A phenylalanine on a helix of the target, a bacterial GIY-YIG domain-containing protein, offered its aromatic ring to the starting nanobody (VHH). The site ran from this helix across neighbouring strands to the end of the chain. All structures and outcomes here were computed rather than measured, with each swap judged by how a structure predictor rated the interface.

Target sequence: MAYSVYILKSKIDGNLYIGQTENISRRLEAHFEGHVKSTKNRRPLTLVHIEHFDSRSEAMRREKEIKRISSKDFKRRLRKRSFG

Starting nanobody: QVQLVESGGGLVQPGGSLRLSCAASRSISGDLYMGWYRQAPGKERESVASHFLGGRTAYADSVKGRFTISRDNAKNTVYLQMNSLKPEDTAVYYCTTVSRSPPGLSWGQGTQVTVSS

Predicted starting complex, target first:
Amino acid sequence: MAYSVYILKSKIDGNLYIGQTENISRRLEAHFEGHVKSTKNRRPLTLVHIEHFDSRSEAMRREKEIKRISSKDFKRRLRKRSFG
Amino acid sequence: QVQLVESGGGLVQPGGSLRLSCAASRSISGDLYMGWYRQAPGKERESVASHFLGGRTAYADSVKGRFTISRDNAKNTVYLQMNSLKPEDTAVYYCTTVSRSPPGLSWGQGTQVTVSS
């Protein structure tokens, strides 16, 4: 069973959304279709990061850790690494 | 881990069509998510089309009715059919996928689409 911590970026406000899920496909679908209250009005959303964990507790801990990081600096590093 | 190679980009006139292909270096039949994103000069990368496990799709409002995402599991290829192209569709188009186990996000190198008269 895989747990994912994922990061979406909003085109509207430029800020991040950090979440945790055990079903990334269904969770992304919910966000993109406007079924998640916290991101409905922030669409369009871009998936910019995902991490895998074997346990839920590790994923929840990582989610909280990431939420305390400056989104601009973290986003820049991820975009540069992702594009090569 | 997986290599994704986009192709099919080019220069096309407004109102024209292009079909982008994204060839994967492995089977994608079980991938949890596949998508097309684009990045225009001076703008941030944005989602264009998404294909979820189970076959459901989603599109950016700006491309609904004009673009169609699909996949061919036998060829390990994801497609983006782009019809009625407009100058504002000009961008580098990137293919992405999320693998099943462990979940991992992969990106292609991009293919340029230019819509100009």
């Amino acid at each position: 069973m895989a747990y994912s911590v994922y990061i979406l970026k909003s085109k509207i406000d430029g800020n991040l959304y950090i979440g945790q899920t055990e079903n990334i496909s269904r969770r992304l679908e919910a966000h993109f279709e406007g079924h998640v209250k916290s991101t409905k009005n922030r669409r369009p959303l871009t998936l910019v990061h995902i991490e895998h964990f074997d346990s839920r507790s590790e994923a929840m801990r990582r989610e909280k850790e990431i939420k305390r990081i400056s989104s601009k600096d973290f986003k820049r590093r991820l975009r540069k690494r992702s594009f090569g | 881990q997986v290599q994704l190679v986009e192709s099919g980009g080019g220069l096309v006139q407004p109102g024209g069509s292009l079909r982008l292909s994204c060839a994967a270096s492995r089977s994608i039949s079980g991938d949890l998510y596949m998508g097309w994103y684009r990045q225009a000069p001076g703008k941030e990368r944005e989602s264009v089309a998404s294909h979820f496990l189970g076959g459901r799709t989603a599109y950016a409002d700006s491309v609904k009715g004009r673009f169609t995402i699909s996949r061919d599991n036998a060829k390990n290829t994801v497609y983006l059919q782009m019809n009625s192209l407009k100058p504002e569709d000009t961008a580098v188009y990137y293919c992405t996928t999320v693998s099943r186990s462990p979940p991992g996000l992969s990106w292609g190198q991009g293919t340029q689409v230019t819509v100009s008269s």

Numbering is sequential along each chain, not by an antibody scheme. Every swap was made in the binder, and each mutant was compared with the parent, meaning the best design up to that point.

## Mutant 1: Gly104Leu

Gly104, in CDR3, only grazed target Ile50. With leucine there, predicted binding was essentially unchanged, and the parent was kept. The mutant could not be placed reliably, so what the added side chain touched remained unknown.

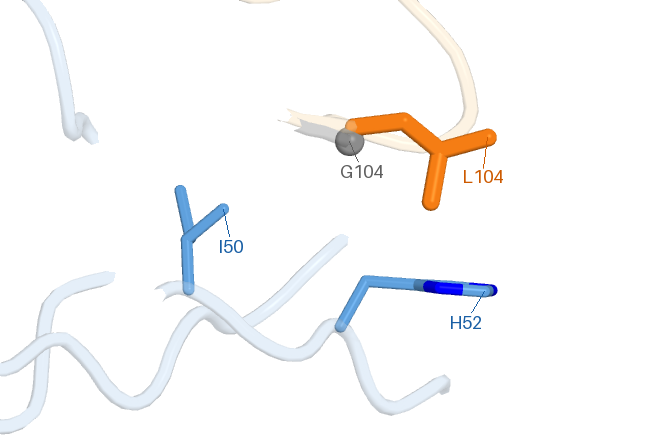
Gly104Leu beside target Ile50 and His52, with the old side chain in gray, the new in orange and target residues in blue. In every panel, a dashed line is a polar contact in that particular model; the discussion ignores those that don't recur across predictions.

## Mutant 2: Tyr33Phe

Tyr33, in CDR1, rested against Leu28 and Phe32 on the target helix. Swapping it for phenylalanine lowered predicted affinity. No dependable pose emerged. Since only the hydroxyl was removed, that group probably mattered, although no hydrogen bond to the target accounted for it.

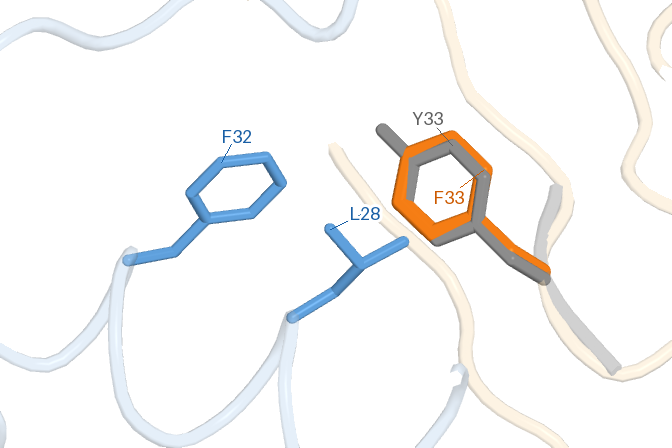
Tyr33Phe, overlaid on the parent's pose, with target Leu28 and Phe32.

## Mutant 3: Tyr33Val + Pro102Ser

Valine replaced the same ring on target Leu28 and Phe32, while serine replaced CDR3's Pro102, which had no lasting contact. Computed binding went down, and the pose was uncertain. Valine may have been too short to reach the helix, or serine may have loosened the loop.

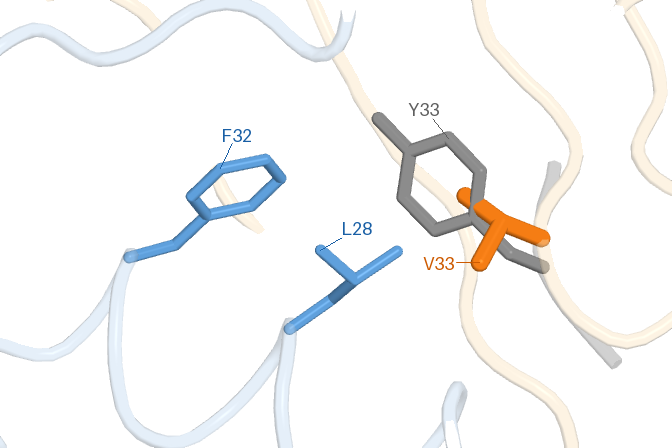
Tyr33Val with target Leu28 and Phe32.

## Mutant 4: Pro103Asn

Pro103, in CDR3, lay against His52 on a target strand. Asparagine was predicted to boost binding, and this mutant became the parent.

Asn103 itself only brushed target Ile50 and Glu51, but its neighbours gained hydrogen bonds. The backbone of binder Ser99 bonded to target His52, and binder Pro102 paired with that histidine backbone to backbone. Proline's ring restricts the main chain, so removing it probably let the loop settle along the strand.

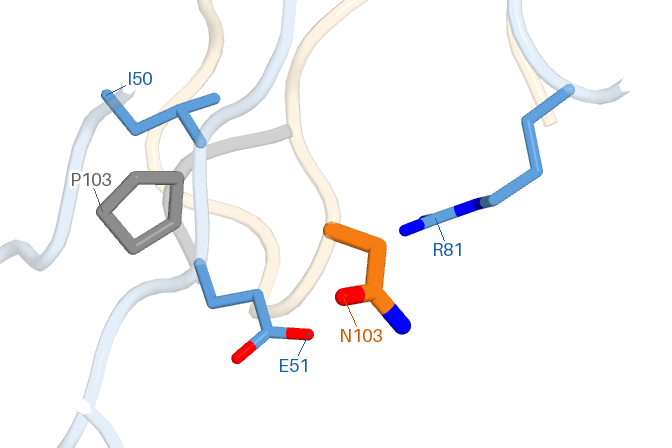
Pro103Asn with target Ile50, Glu51 and Arg81, the old binder overlaid on the new pose.

## Mutant 5: Val98Met + Arg100Tyr

In CDR3, Val98 sat on target Ile50, and Arg100 lightly touched target His52. With methionine and tyrosine in their places, predicted affinity was much lower. The complex was not modelled with confidence. A long methionine may have fitted poorly where compact valine had sat, but the tyrosine could equally have been responsible.

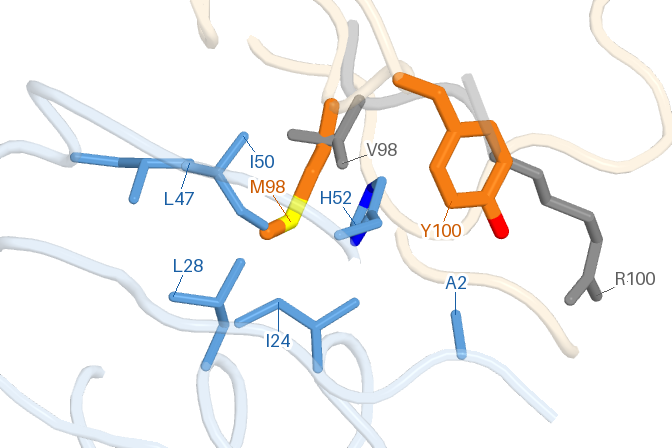
Val98Met + Arg100Tyr, overlaid on the parent's pose, with target residues including Leu47, Ile50 and His52.

## Mutant 6: Ser50Ile + Ser101Thr

Two serines were enlarged: Ser50 of CDR2, against target Phe32, and Ser101 of CDR3, at the fringe of target His52. Predicted binding was greatly reduced, with no reliable placement. Isoleucine might have crowded the phenylalanine, although the two swaps were not tested separately.

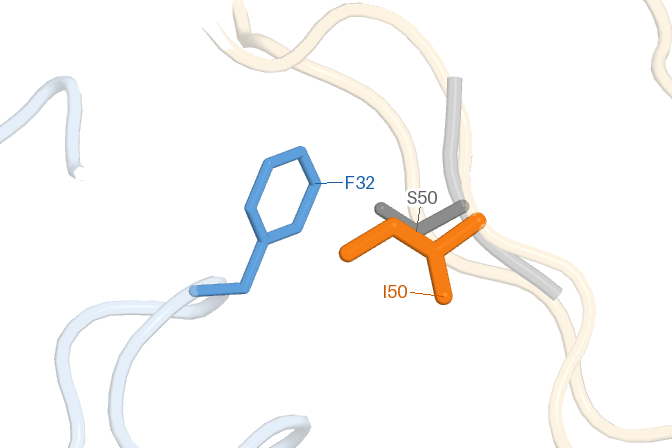
Ser50Ile beside target Phe32.

## Mutant 7: Ser99Lys

Ser99 hydrogen-bonded through its backbone to target His52. Lysine here sent computed binding sharply down and left the pose unresolved. Lysine has the same backbone groups, so its length or positive charge probably did not suit this part of CDR3.

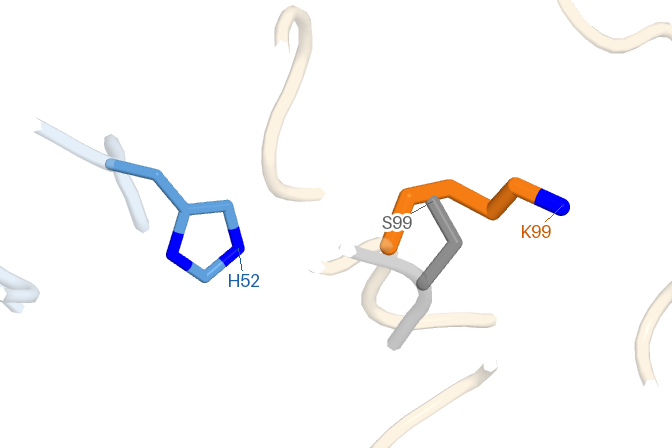
Ser99Lys beside target His52.

## Mutant 8: Pro102Gly

Pro102 shared a backbone-to-backbone hydrogen bond with target His52. Glycine was predicted to diminish binding.

Gly102 still bonded to the histidine through its own backbone. Binder Tyr33 gained target Leu47, and binder Asn103 gained packing on target Glu51 and a bond to the His52 backbone. Meanwhile, binder Arg45 lost its bond to target Thr46, and binder Leu105 left target His49. This mixed exchange did not explain the result, though glycine's flexibility may have made the loop costlier to order.

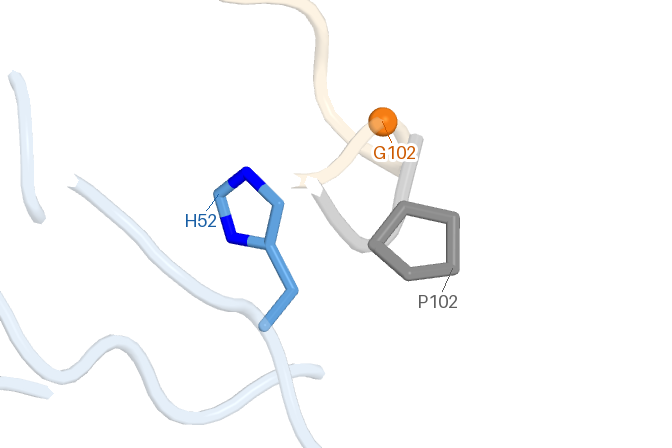
Pro102Gly with target His52.

## Mutant 9: Arg100Asn

Arg100 made only glancing contact with target His52. Predicted affinity was lower with the shorter, neutral asparagine. Asn100 skimmed target Met1 and His52, and such faint contacts offered no clear reason for the decline.

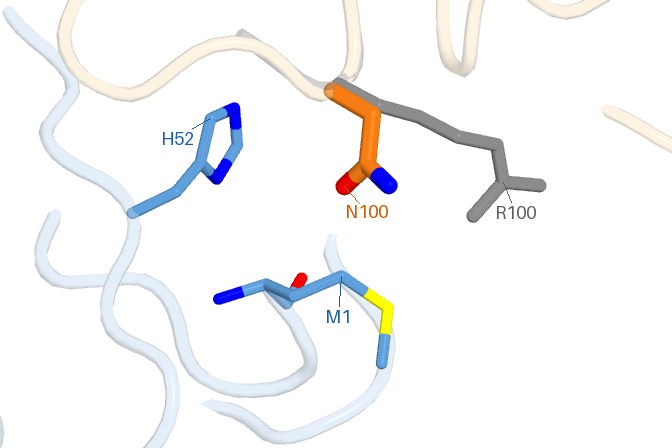
Arg100Asn with target Met1 and His52.

## Mutant 10: Tyr33Ala

The ring lying on target Leu28 and Phe32 was cut back to a methyl group. Computed binding fell steeply. Ala33 had no persistent contact, and although binder Phe52 picked up target Ser25, losses spread across the interface. Binder Leu53 and Pro102 lost their hydrogen bonds to target Ser25 and His52, and binder Leu105 left target His49. The tyrosine seemed both to cover the hydrophobic patch and to seat the other loops.

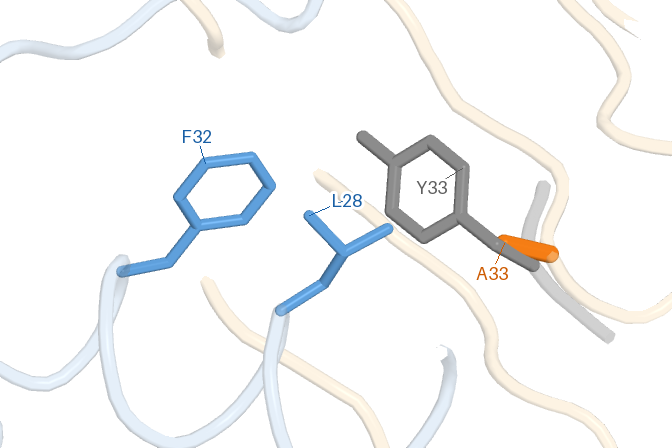
Tyr33Ala with target Leu28 and Phe32.

## Mutant 11: Ser50Phe + Leu105Thr

Ser50 adjoined target Phe32, while CDR3's Leu105 lay across target Leu47, Val48 and His49. The two swaps were predicted to diminish binding severely, and no trustworthy pose was found. Phenylalanine, like isoleucine earlier, may have been too bulky at position 50. The smaller, more polar threonine may also have covered the strand poorly.

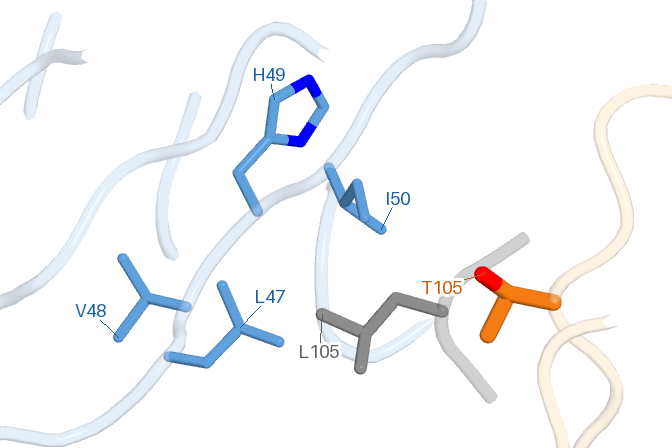
Leu105Thr with target Leu47, Val48, His49 and Ile50.

## Mutant 12: Leu53Arg + Gly55Asp

In CDR2, Leu53 leaned on target Ser25 and bonded to it through the backbone, whereas Gly55 had no regular partner. With both positions charged, predicted binding was improved, and the pair was carried forward.

Arg53 kept the same contacts and Asp55 made no steady ones, so the contacts did not explain the gain. Charged side chains may have suited an exposed loop or steadied its shape, but neither swap could be credited alone.

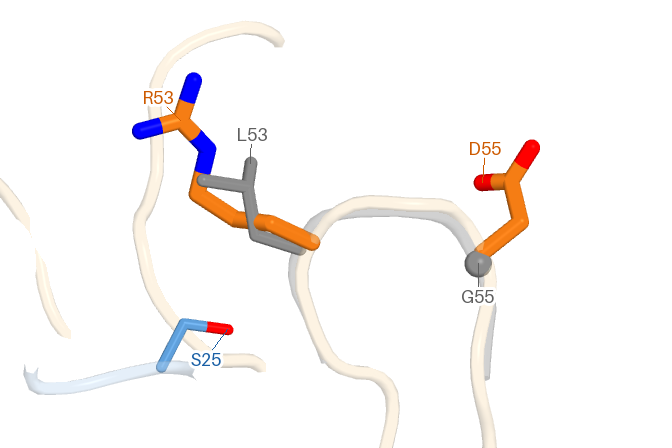
Leu53Arg + Gly55Asp with target Ser25.

## Mutant 13: Ser99Gly + Arg100Gly

Glycines replaced Ser99, whose backbone bonded to target His52, and Arg100, which grazed it. Predicted affinity was far lower. The nanobody adopted a different pose, with Gly99 lacking a stable contact and Gly100 brushing target Thr46 and Phe83. Consecutive glycines plausibly left CDR3 too mobile to hold its shape.

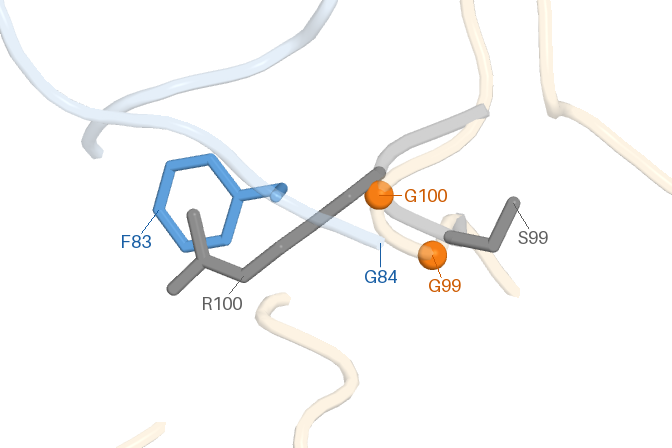
Ser99Gly + Arg100Gly with target Phe83 and Gly84, the old binder overlaid on the new pose.

## Mutant 14: Arg56Asn + Ala58Trp

Arg56 of CDR2 lay along target Glu29 and formed a salt bridge with it, and nearby Ala58 just reached target Glu33. After these swaps, computed binding dropped a long way. The binder's placement was uncertain. Neutral asparagine cannot form a salt bridge, and tryptophan needs far more room than alanine, so either could have contributed.

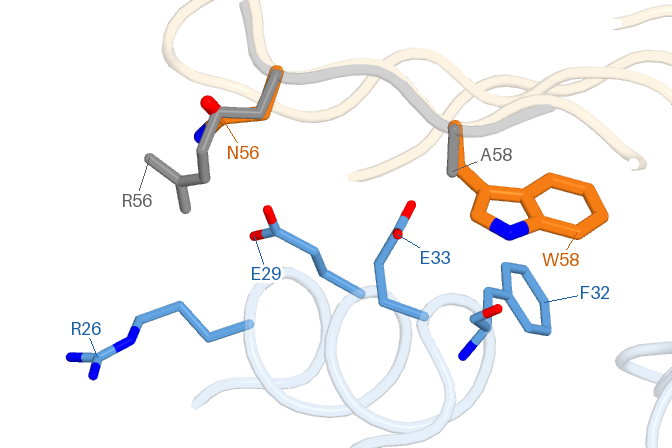
Arg56Asn + Ala58Trp, overlaid on the parent's pose, with target Arg26, Glu29, Phe32 and Glu33.

## Mutant 15: Tyr33Met + Ser99Leu

Methionine replaced the tyrosine on target Leu28 and Phe32, and leucine replaced the serine bonded to target His52. Predicted binding was strongly reduced. Met33 only skimmed the helix residues, suggesting that a flexible chain was a poor substitute for a broad ring. Leu99 kept its backbone bond, but binder Pro102 lost its own to His52, so both loops may have suffered.

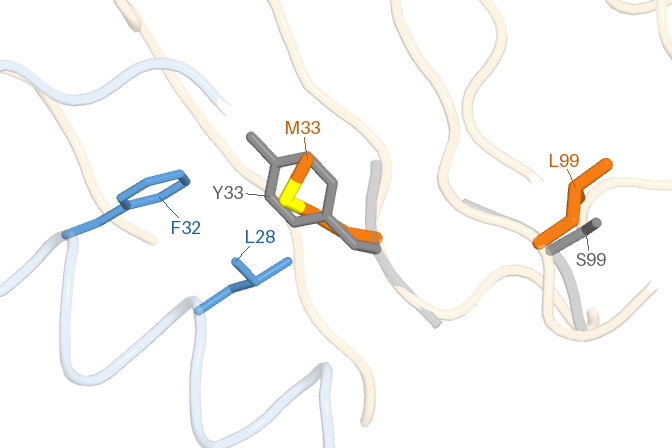
Tyr33Met + Ser99Leu with target Leu28 and Phe32.

## Mutant 16: Arg100Gly + Pro102Val

Arg100 lightly touched target His52, and Pro102 paired with that residue's backbone. With glycine and valine, computed binding went up, making this mutant the parent.

Val102 bonded through its backbone to target His52. Binder Asn103 gained packing on target Glu51 and a bond to the His52 backbone, and binder Tyr33 reached target Leu47. Lost were the bonds from binder Arg45 and Ser99 to target Thr46 and His52, and binder Leu105's contact with target His49. Pro102Gly had produced similar shifts with the opposite outcome, so contacts alone were no explanation. Perhaps branched valine restrained the loop while glycine at 100 let it turn.

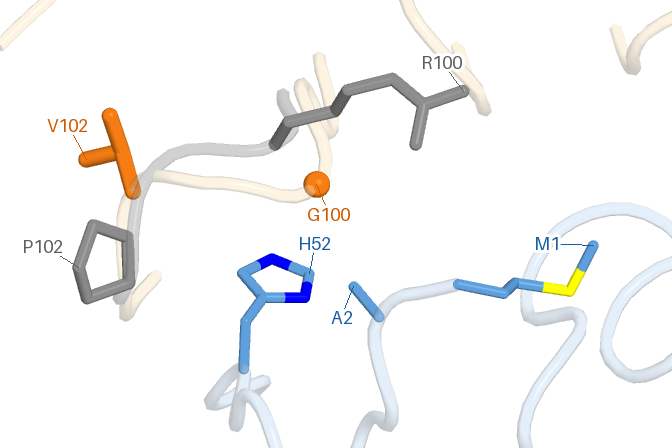
Arg100Gly + Pro102Val with target Met1, Ala2 and His52.

## Mutant 17: Phe52Thr + Arg56Asn

Phe52 of CDR2 covered target Leu28, Glu29 and Phe32, and Arg56 was salt-bridged to Glu29. The smaller polar replacements gave much lower predicted affinity. The pose changed: Thr52 met target Ile50 and His52, while Asn56 rested on that histidine and bonded to its backbone. Removing ring and charge together probably cost CDR2 its hold on the helix.

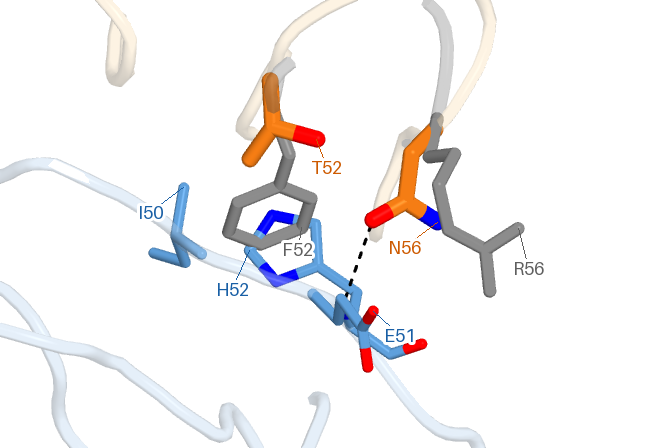
Phe52Thr + Arg56Asn with target Ile50, Glu51 and His52, the old binder overlaid on the new pose.

## Mutant 18: Tyr33Leu + Asn103Glu

Tyr33 now contacted target Leu28, Phe32 and Leu47, while Asn103 lay on target Glu51 and bonded to the His52 backbone. Leucine and glutamate were predicted to diminish binding greatly, and no convincing pose resulted. Leucine may have covered less of the patch, and glutamate may have been repelled by target Glu51.

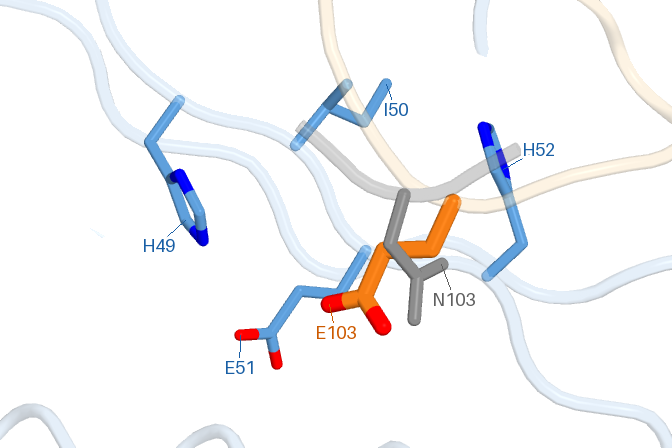
Asn103Glu, overlaid on the parent's pose, with target His49, Ile50, Glu51 and His52.

## What the predictions favored

The best design was mutant 16, carrying Leu53Arg + Gly55Asp + Arg100Gly + Pro102Val + Pro103Asn. Its predicted affinity was far higher than that of the starting nanobody, and its interface was modelled with moderate confidence.

Final sequence: QVQLVESGGGLVQPGGSLRLSCAASRSISGDLYMGWYRQAPGKERESVASHFRGDRTAYADSVKGRFTISRDNAKNTVYLQMNSLKPEDTAVYYCTTVSGSVNGLSWGQGTQVTVSS

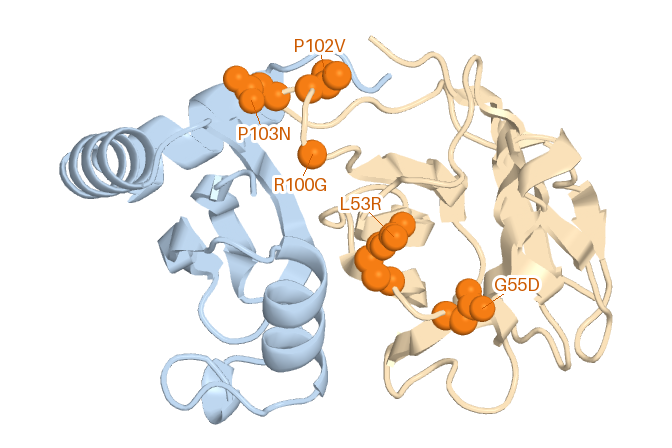
The final complex, with the target in pale blue, the binder in pale orange and side chains that differ from the start as orange spheres.

On the target helix, the predictions favored aromatic cover of Leu28 and Phe32 by binder Tyr33 and Phe52, with positive Arg56 facing target Glu29 and small residues at binder positions 50 and 58. The evidence was firmest for Tyr33, where even phenylalanine fell short. The other preferences rested on paired swaps, as did that for Arg53 with Asp55.

Along the target strand, the favored CDR3 placed hydrophobic Val98 on target Ile50 and Leu105 on target Leu47, Val48 and Ile50. With glycine at 100, it hydrogen-bonded to target His52 through Val102 and Asn103, and to target Ile50 through Gly104. The framework, never varied, added salt bridges from Glu44 and Glu46 to target Lys9 and Lys11, and set Tyr37 and Arg45 against target Thr46 and Phe83.

The predictions argued against replacing binder Tyr33, putting lysine at 99, or introducing Gly102 or Asn100 alone. Less directly, they disfavored bulk at 50 and 58, glycines at both 99 and 100, and an acid at 103. Overall, they favored rings and a positive charge against the helix, and a CDR3 that kept Ser99 and could lie along the strand.